Engineer: The target is the excreted virulence factor EspC (type VII ESX diderm) from Saccharopolyspora shandongensis.

Target sequence: MDRVSVDSGHIARTAKALRDVAEGMRSSGDQFAGGFQGNGYGNLPESDEATAQTWAVVQAVLDGVRGQADELLKHADALDRQASDYRSAENHAEQAATRLGLGQ

Starting minibinder: MFKLFKIVLERLREVEKNPSPEALEDLEEDVEKMIEFESTFSRLMEKLLEALNTSDPEERERILEEFEEEMERMDEKYLED

A model of the two together, with the target as the first chain:
Amino acid sequence: MDRVSVDSGHIARTAKALRDVAEGMRSSGDQFAGGFQGNGYGNLPESDEATAQTWAVVQAVLDGVRGQADELLKHADALDRQASDYRSAENHAEQAATRLGLGQ
Amino acid sequence: MFKLFKIVLERLREVEKNPSPEALEDLEEDVEKMIEFESTFSRLMEKLLEALNTSDPEERERILEEFEEEMERMDEKYLED
Repeated sequence: MDRVSVDSGHIARTAKALRDVAEGMRSSGDQFAGGFQGNGYGNLPESDEATAQTWAVVQAVLDGVRGQADELLKHADALDRQASDYRSAENHAEQAATRLGLGQ
Repeated sequence: MFKLFKIVLERLREVEKNPSPEALEDLEEDVEKMIEFESTFSRLMEKLLEALNTSDPEERERILEEFEEEMERMDEKYLED
């Protein structure tokens, strides 16, 4: 069971899915921020408290998403390294079993 | 910020220490939840843009309350399987 359910390919696919999601979130945040800059929001809205409050919420959400995406990307990289280690162990075990004539 | 991300990060740390079939399956389910969340995230950002484009303070406050309620619902959704 354990050998069948955990292999380097499984870990690598999971790491790729995490990276894709994290990059998608970051890209969405960047598009939103870029659209705001292109529309001139940094200079235009009435400077009342409600507008400042709304902008503060926008900044907090964008900063939060970027930070969380960055952390996910770091861990996706760690999983990729683990997948490489698992691949090496799998290849070594297969070579050893073939050389010794062990059936599984 | 989002509780889903915190949960996923904790599970990632567990997988990095000791990968197991169950841990990877749990993580894959979390990734599916994150993909669904990502598709909803654009809608949340559009609400914030709507609030920025609204000049009526009462309507802007209503839109921001809707945003906060939606964020809470999303956090609760992904905490309960």

Analyst: All the structures and outcomes here are computed predictions, and none has been checked by experiment.

Engineer: The binder's Glu28 hydrogen-bonds to the target's His10 and Thr14. Does Glu28→Lys increase binding, decrease it or leave it unchanged?

Analyst: It decreases predicted binding, and the mutant has no reliable placement on the target. Lysine reverses the charge and cannot accept hydrogen bonds as glutamate does, which may be why. The starting design remains the parent.

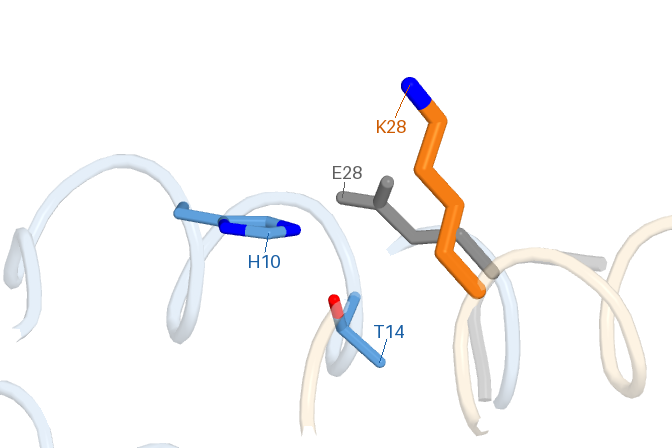
Glu28→Lys beside the target's His10 and Thr14, with the old side chain gray, the new one orange and target residues blue. Here and below, any dashes link polar atoms that lie close in one sampled model; the text follows the consensus of the predictions, so the two can differ.

Engineer: Arg60 forms a salt bridge with the target's Asp48, hydrogen-bonds to Thr51 and touches Ala50. Tell me what Arg60→Tyr does to affinity.

Analyst: It raises predicted affinity, so this mutant becomes the parent. The tyrosine lies against the target's Leu44, Thr51 and Trp55, and hydrogen-bonds to Trp55. A ring covering that largely nonpolar patch seems to be worth more than the salt bridge.

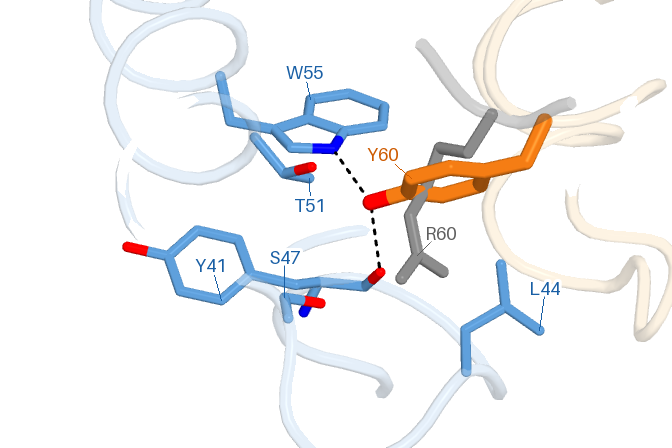
Arg60→Tyr with the target's Leu44, Thr51 and Trp55, the old binder overlaid on the new pose.

Engineer: Leu52 sits among the target's Phe32, Phe36, Tyr41, Gly42 and Trp55. What would you anticipate from Leu52→Ala?

Analyst: A steep decline in predicted binding. Alanine only grazes the target's Tyr41, and the backbone hydrogen bonds from this position to its Asn39 and Asn43 disappear. A methyl group is probably too small to fill this aromatic pocket.

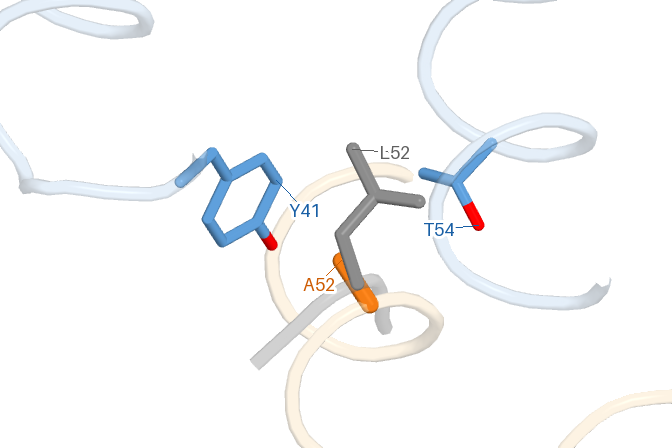
Leu52→Ala near the target's Tyr41 and Thr54, the old binder overlaid on the new pose.

Engineer: Glu16 hydrogen-bonds to the target's His75, rests against His75 and Ala78, and has a backbone hydrogen bond with Gln82. Does Glu16→Asp improve the fit?

Analyst: No, modelled binding worsens. Aspartate keeps the hydrogen bonds but loses the close packing with the target's His75 and Ala78. The charge is the same, so glutamate's extra methylene appears to matter.

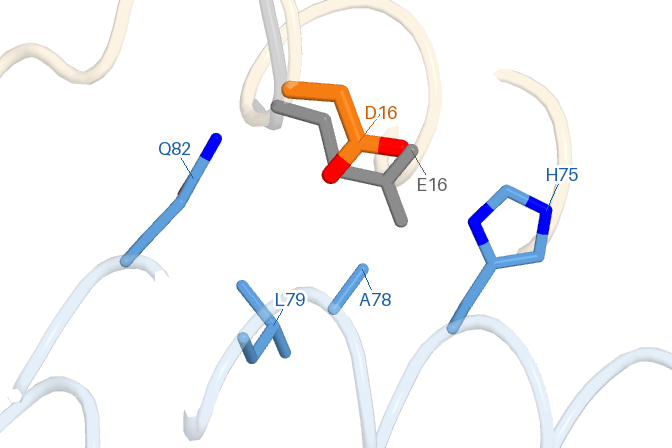
Glu16→Asp with the target's His75, Ala78, Leu79 and Gln82.

Engineer: Val31 touches the target's Ala17 and Leu18. How would you classify the effect of Val31→Ala?

Analyst: As a large decrease in predicted binding. Alanine still meets the target's Ala17 but no longer reaches Leu18. Removing valine's branches likely leaves a gap in the hydrophobic seam between the helices.

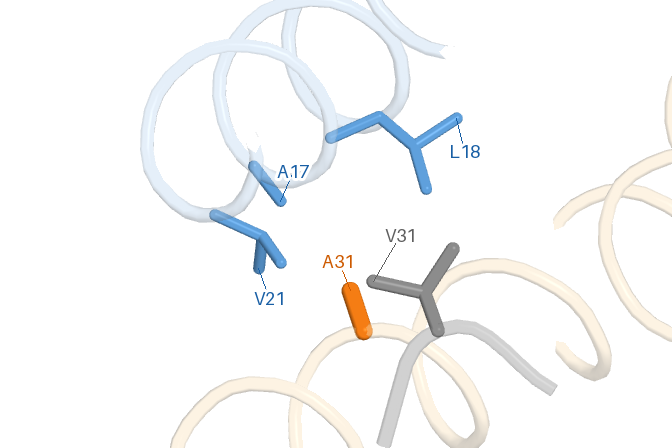
Val31→Ala facing the target's Ala17, Leu18 and Val21.

Engineer: Val15 only brushes the target's Leu79 and Gln82. What does Val15→Gln do to affinity?

Analyst: Predicted affinity stays about level, and the parent is kept. The new residue hydrogen-bonds to the target's Gln82, while the binder's Glu16 loses its backbone bond to that same residue. The gain and loss may simply cancel.

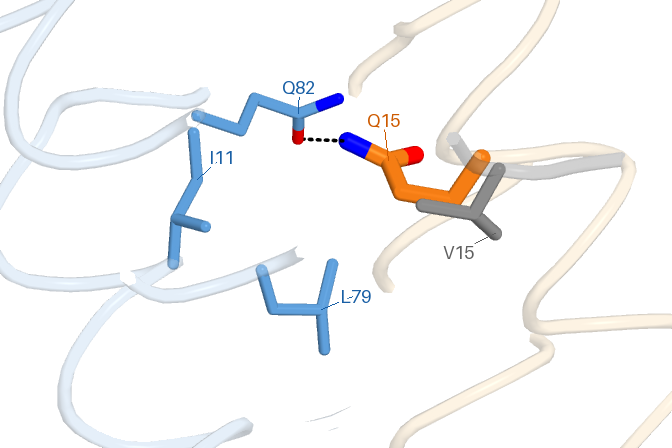
Val15→Gln with the target's Ile11, Leu79 and Gln82.

Engineer: Suppose we combine Leu12→Lys, Glu16→Met and Phe41→Asp. Leu12 contacts the target's Leu18, His75 and Leu79; Glu16 its His75, Ala78 and Gln82; and Phe41 its Ser28, Leu62 and Val65. What do you expect?

Analyst: A severe decline in predicted binding, with no dependable model of the complex. Charges now occupy mostly hydrophobic sites, and methionine cannot replace glutamate's hydrogen bond to the target's His75. Any of these could hurt, and this mutant cannot separate them.

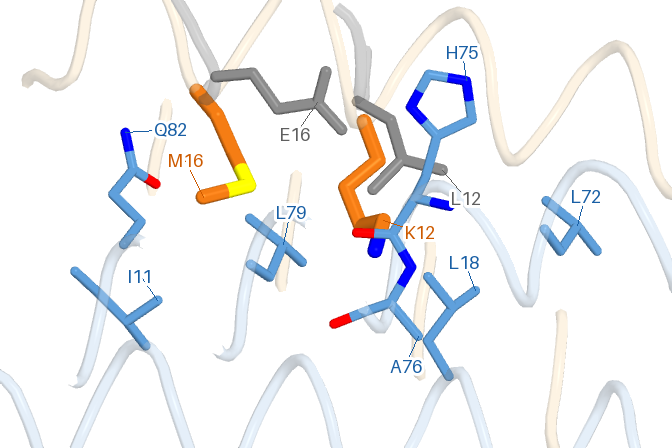
Leu12→Lys and Glu16→Met near the target's Leu18, His75, Leu79 and Gln82, the mutant overlaid on the earlier design's pose.

Engineer: Pro19 rests on the target's Tyr86, Met34 on its Val21 and Leu72, and Ile35 on Val21. Do Pro19→Gly, Met34→Ala and Ile35→Thr together improve complementarity?

Analyst: No, computed binding is much worse. Glycine leaves the target's Tyr86 and just skims Val6, alanine keeps Val21 but loses Leu72, and threonine hardly reaches Val21. Lost nonpolar surface and a floppier binder loop are plausible causes, though no one mutation can be blamed.

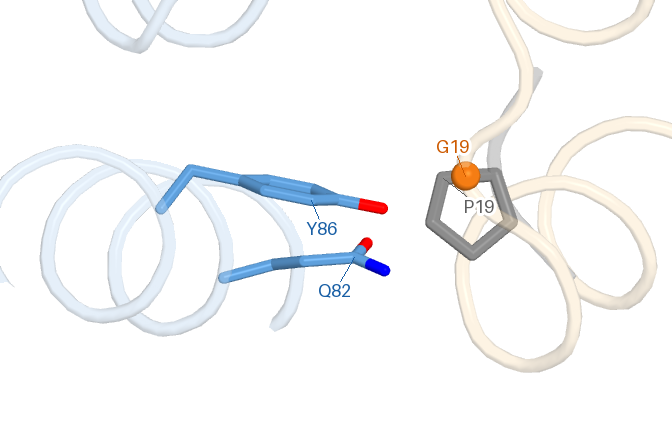
Pro19→Gly with the target's Gln82 and Tyr86.

Engineer: Take Leu12→Met alone, where the leucine meets the target's Leu18, His75 and Leu79. Is binding increased, decreased or unchanged?

Analyst: Increased in the prediction, and this is the new parent. Methionine keeps those partners and adds the target's Ala76, while the binder's Val15 and Glu16 settle against Leu79. A longer, flexible hydrophobic chain probably fills this recess more completely.

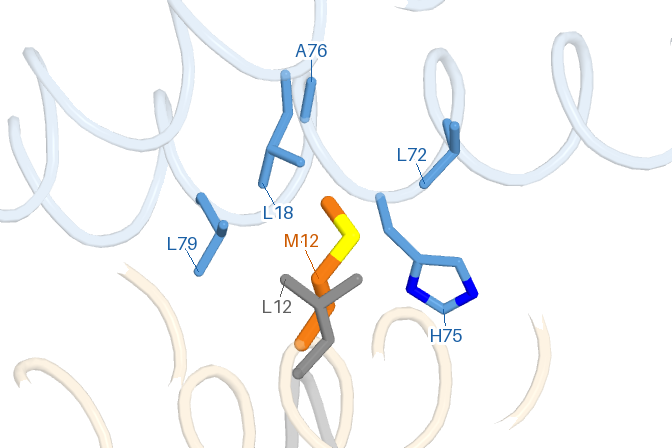
Leu12→Met among the target's Leu18, Leu72, His75, Ala76 and Leu79.

Engineer: Phe5 lies against the target's Met25, Gln68 and Leu72. Tell me how Phe5→Ile affects affinity.

Analyst: It leaves predicted affinity essentially where it is, so phenylalanine stays. Isoleucine touches the same target residues, which suggests that a sizeable hydrophobic side chain can serve here without being aromatic.

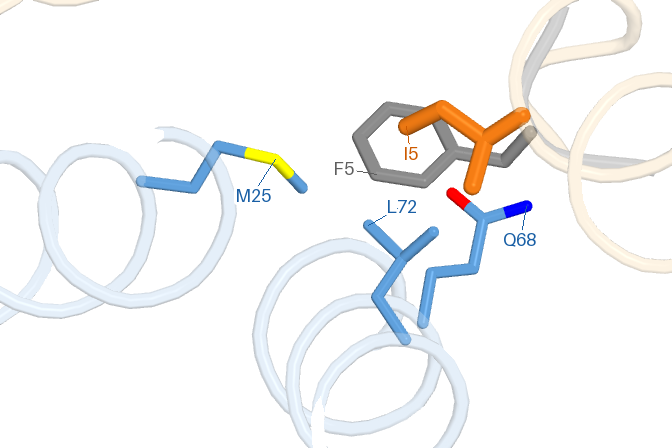
Phe5→Ile with the target's Met25, Gln68 and Leu72.

Engineer: What if Phe5→Ile comes with Lys6→Asp and Glu38→Lys? Phe5 has the partners just named, Lys6 has no consistent target contact, and Glu38 lies along the target's Val21, Gly24 and Met25.

Analyst: I'd anticipate essentially no change in binding, and the parent stands. Isoleucine and lysine keep their predecessors' contacts, and aspartate gains a hydrogen bond to the target's Gln68. That bond brings no evident net benefit, perhaps because water satisfies those groups equally well.

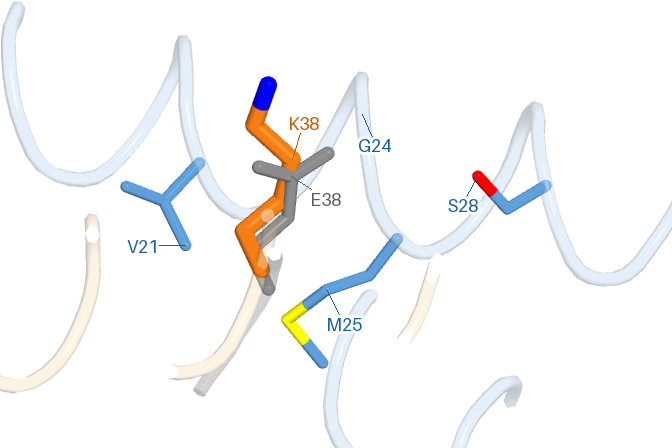
Glu38→Lys with the target's Val21, Gly24, Met25 and Ser28.

Engineer: Met1, at the binder's tip, touches the target's Val61. Does Met1→Asn make a better interface?

Analyst: No, predicted binding weakens. Asparagine sits against the target's Gln68 instead. Giving up the hydrophobic contact with Val61 may be the cost, at least in this parent.

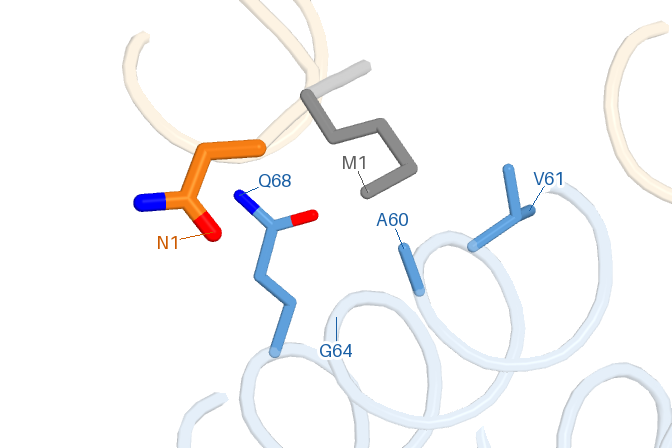
Met1→Asn near the target's Val61, Gly64 and Gln68.

Engineer: Glu16 now contacts the target's His75, Ala78, Leu79 and Gln82. Leu64 touches its Thr54 and Trp55, and Glu68 hydrogen-bonds to Thr54. Classify the combination of Glu16→His, Leu64→Gln and Glu68→Tyr.

Analyst: Predicted binding is decreased. Histidine keeps the target's Ala78 and Gln82 but loses the hydrogen bond to His75. Glutamine retains only Thr54, and tyrosine trades the Thr54 hydrogen bond for contact with Val57. The lost bonds and packing may each contribute, in unknown shares.

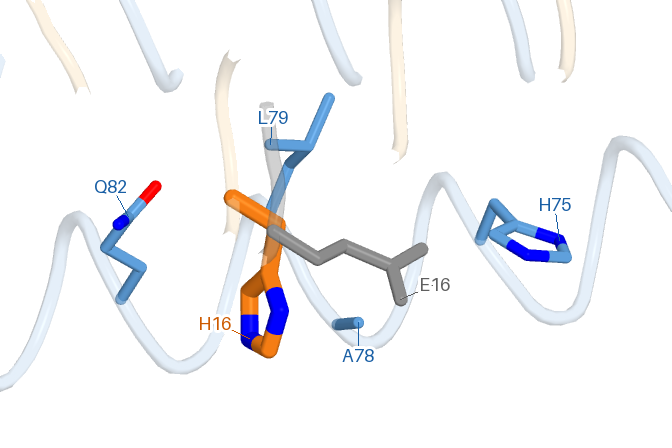
Glu16→His with the target's His75, Ala78, Leu79 and Gln82.

Engineer: Glu38 runs along the target's Val21, Gly24 and Met25, Leu49 touches its Phe32, and Phe67 its Val58. What do Glu38→Lys, Leu49→Ala and Phe67→Leu do to affinity?

Analyst: Together they lower predicted affinity. Lysine holds the same contacts, but alanine makes only glancing contact with the target's Phe32 and Tyr41, and leucine has no lasting partner. The binder's Glu61 also comes near the target's like-charged Asp48. I suspect the smaller hydrophobic side chains, though neither mutation is isolated.

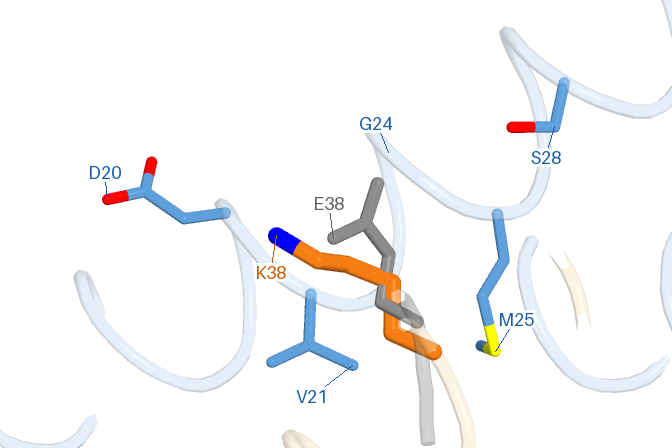
Glu38→Lys with the target's Asp20, Val21, Gly24 and Met25.

Engineer: Leu52 is still nestled among the target's Phe32, Phe36, Tyr41, Gly42 and Trp55. What would you expect from Leu52→Phe?

Analyst: A decline in modelled binding. The ring keeps the target's Phe32, Phe36 and Trp55 and reaches Leu44 and Thr54, but loses Tyr41, Gly42 and the backbone hydrogen bonds. The binder's Leu48 and Tyr60 also part from Trp55. Alanine seems too small for this pocket, and phenylalanine bulky enough to disturb its neighbours.

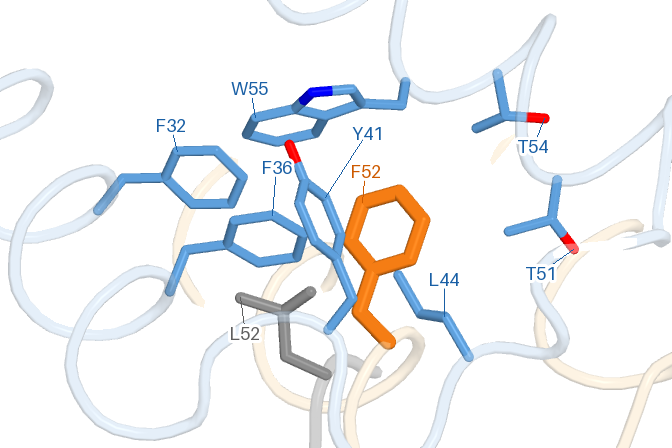
Leu52→Phe among the target's Phe32, Phe36, Tyr41, Leu44 and Trp55.

Engineer: Met1 touches the target's Val61, Glu38 its Val21, Gly24 and Met25, and Thr40 has no regular target contact. Do Met1→Asn, Glu38→Lys and Thr40→Glu improve the interface?

Analyst: Yes, predicted binding improves, and all three pass into the new parent. Asparagine just brushes the target's Gln68, lysine keeps the same partners, and glutamate has no steady contact. Elsewhere, the binder's Phe2 gains a backbone hydrogen bond with Gln68 and Leu49 reaches Phe36, while other packing is lost. The contacts don't really explain the gain, and Met1→Asn alone is unfavourable, so I can't credit any single mutation.

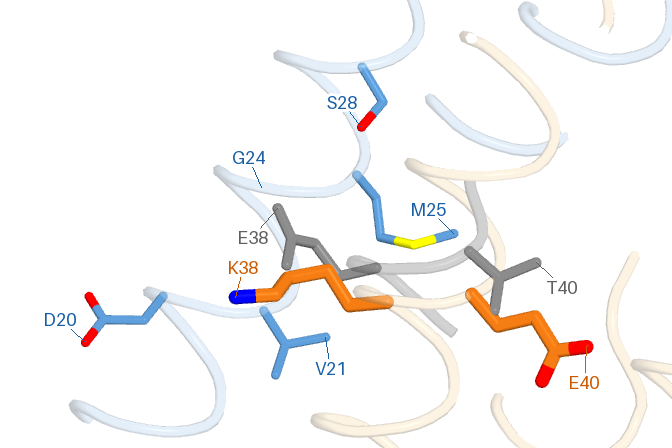
Glu38→Lys and Thr40→Glu with the target's Asp20, Val21, Gly24, Met25 and Ser28.

Engineer: Glu25 makes no persistent contact with the target. Does Glu25→Asp move binding up, down or neither?

Analyst: Predicted binding is about unchanged, and the parent keeps its glutamate. Aspartate only grazes the target's His10. Shortening an acidic side chain at the rim of the interface probably matters little.

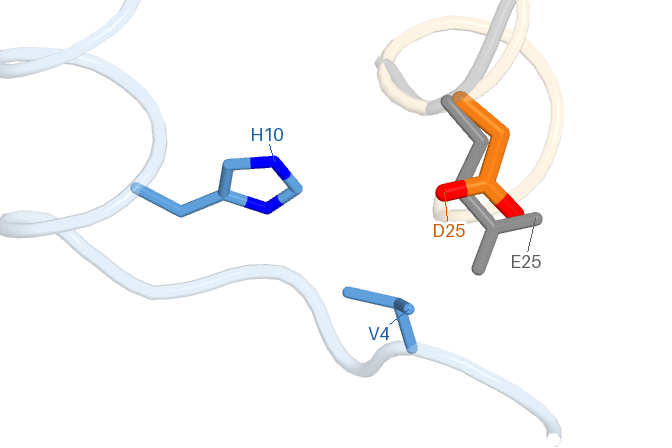
Glu25→Asp near the target's Val4 and His10.

Engineer: Phe5 still meets the target's Met25, Gln68 and Leu72. Tell me what Phe5→Asn does to affinity.

Analyst: It lowers predicted affinity sharply, leaving no trustworthy bound arrangement. Since isoleucine is tolerated here, the trouble is likely a small polar amide in a site that needs hydrophobic bulk.

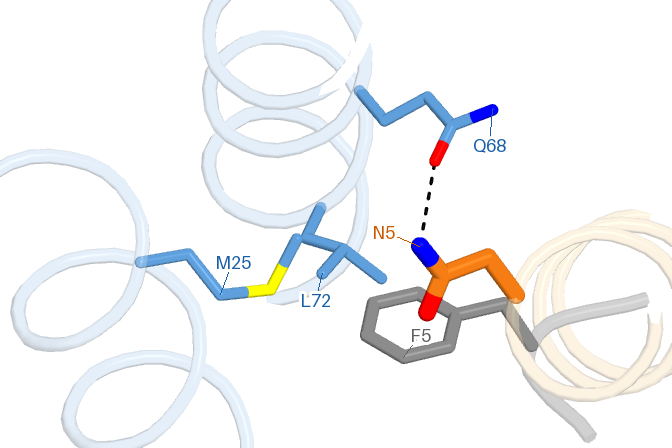
Phe5→Asn with the target's Met25, Gln68 and Leu72.

Engineer: Which design is best overall?

Analyst: The one carrying Met1→Asn, Leu12→Met, Glu38→Lys, Thr40→Glu and Arg60→Tyr. It is predicted to bind far better than the starting design, with a confidently modelled interface.

Its sequence: NFKLFKIVLERMREVEKNPSPEALEDLEEDVEKMIEFKSEFSRLMEKLLEALNTSDPEEYERILEEFEEEMERMDEKYLED

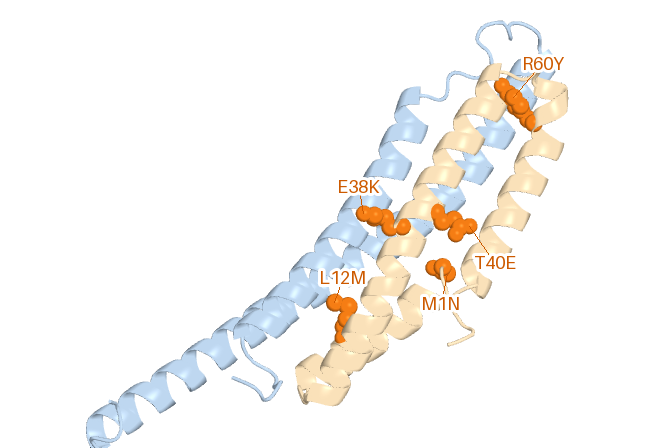
The whole final complex, with the target pale blue, the binder pale orange and side chains that differ from the start as orange spheres.

Engineer: So what does this target want from a binder?

Analyst: The predictions favor a long, closely fitted hydrophobic face. On the binder's first helix, that means phenylalanine or isoleucine at position 5, against the target's Met25 and Leu72, and methionine over leucine at 12, reaching its Leu18, Ala76 and Leu79. On the second, they favor valine at 31 against the target's Leu18, and leucine at 52 beside its Phe32 and Phe36. The binder's Met34, Phe41 and Leu49 also line this face, though they are changed only in combinations. On the third helix, tyrosine is preferred to arginine at 60, where it ends up against the target's Phe36, Ala50, Thr51 and Thr54.

Among polar residues, the predictions favor glutamate at binder positions 16 and 28, hydrogen-bonding to the target's His75 and His10 respectively. Positions 15 and 25 look more forgiving, and the mutations at 1, 38 and 40 are supported only as a set. The changes to avoid are shrinking the hydrophobic anchors, enlarging Leu52 to phenylalanine, shortening Glu16, reversing the charge of Glu28, and putting polar or charged groups into the nonpolar seam.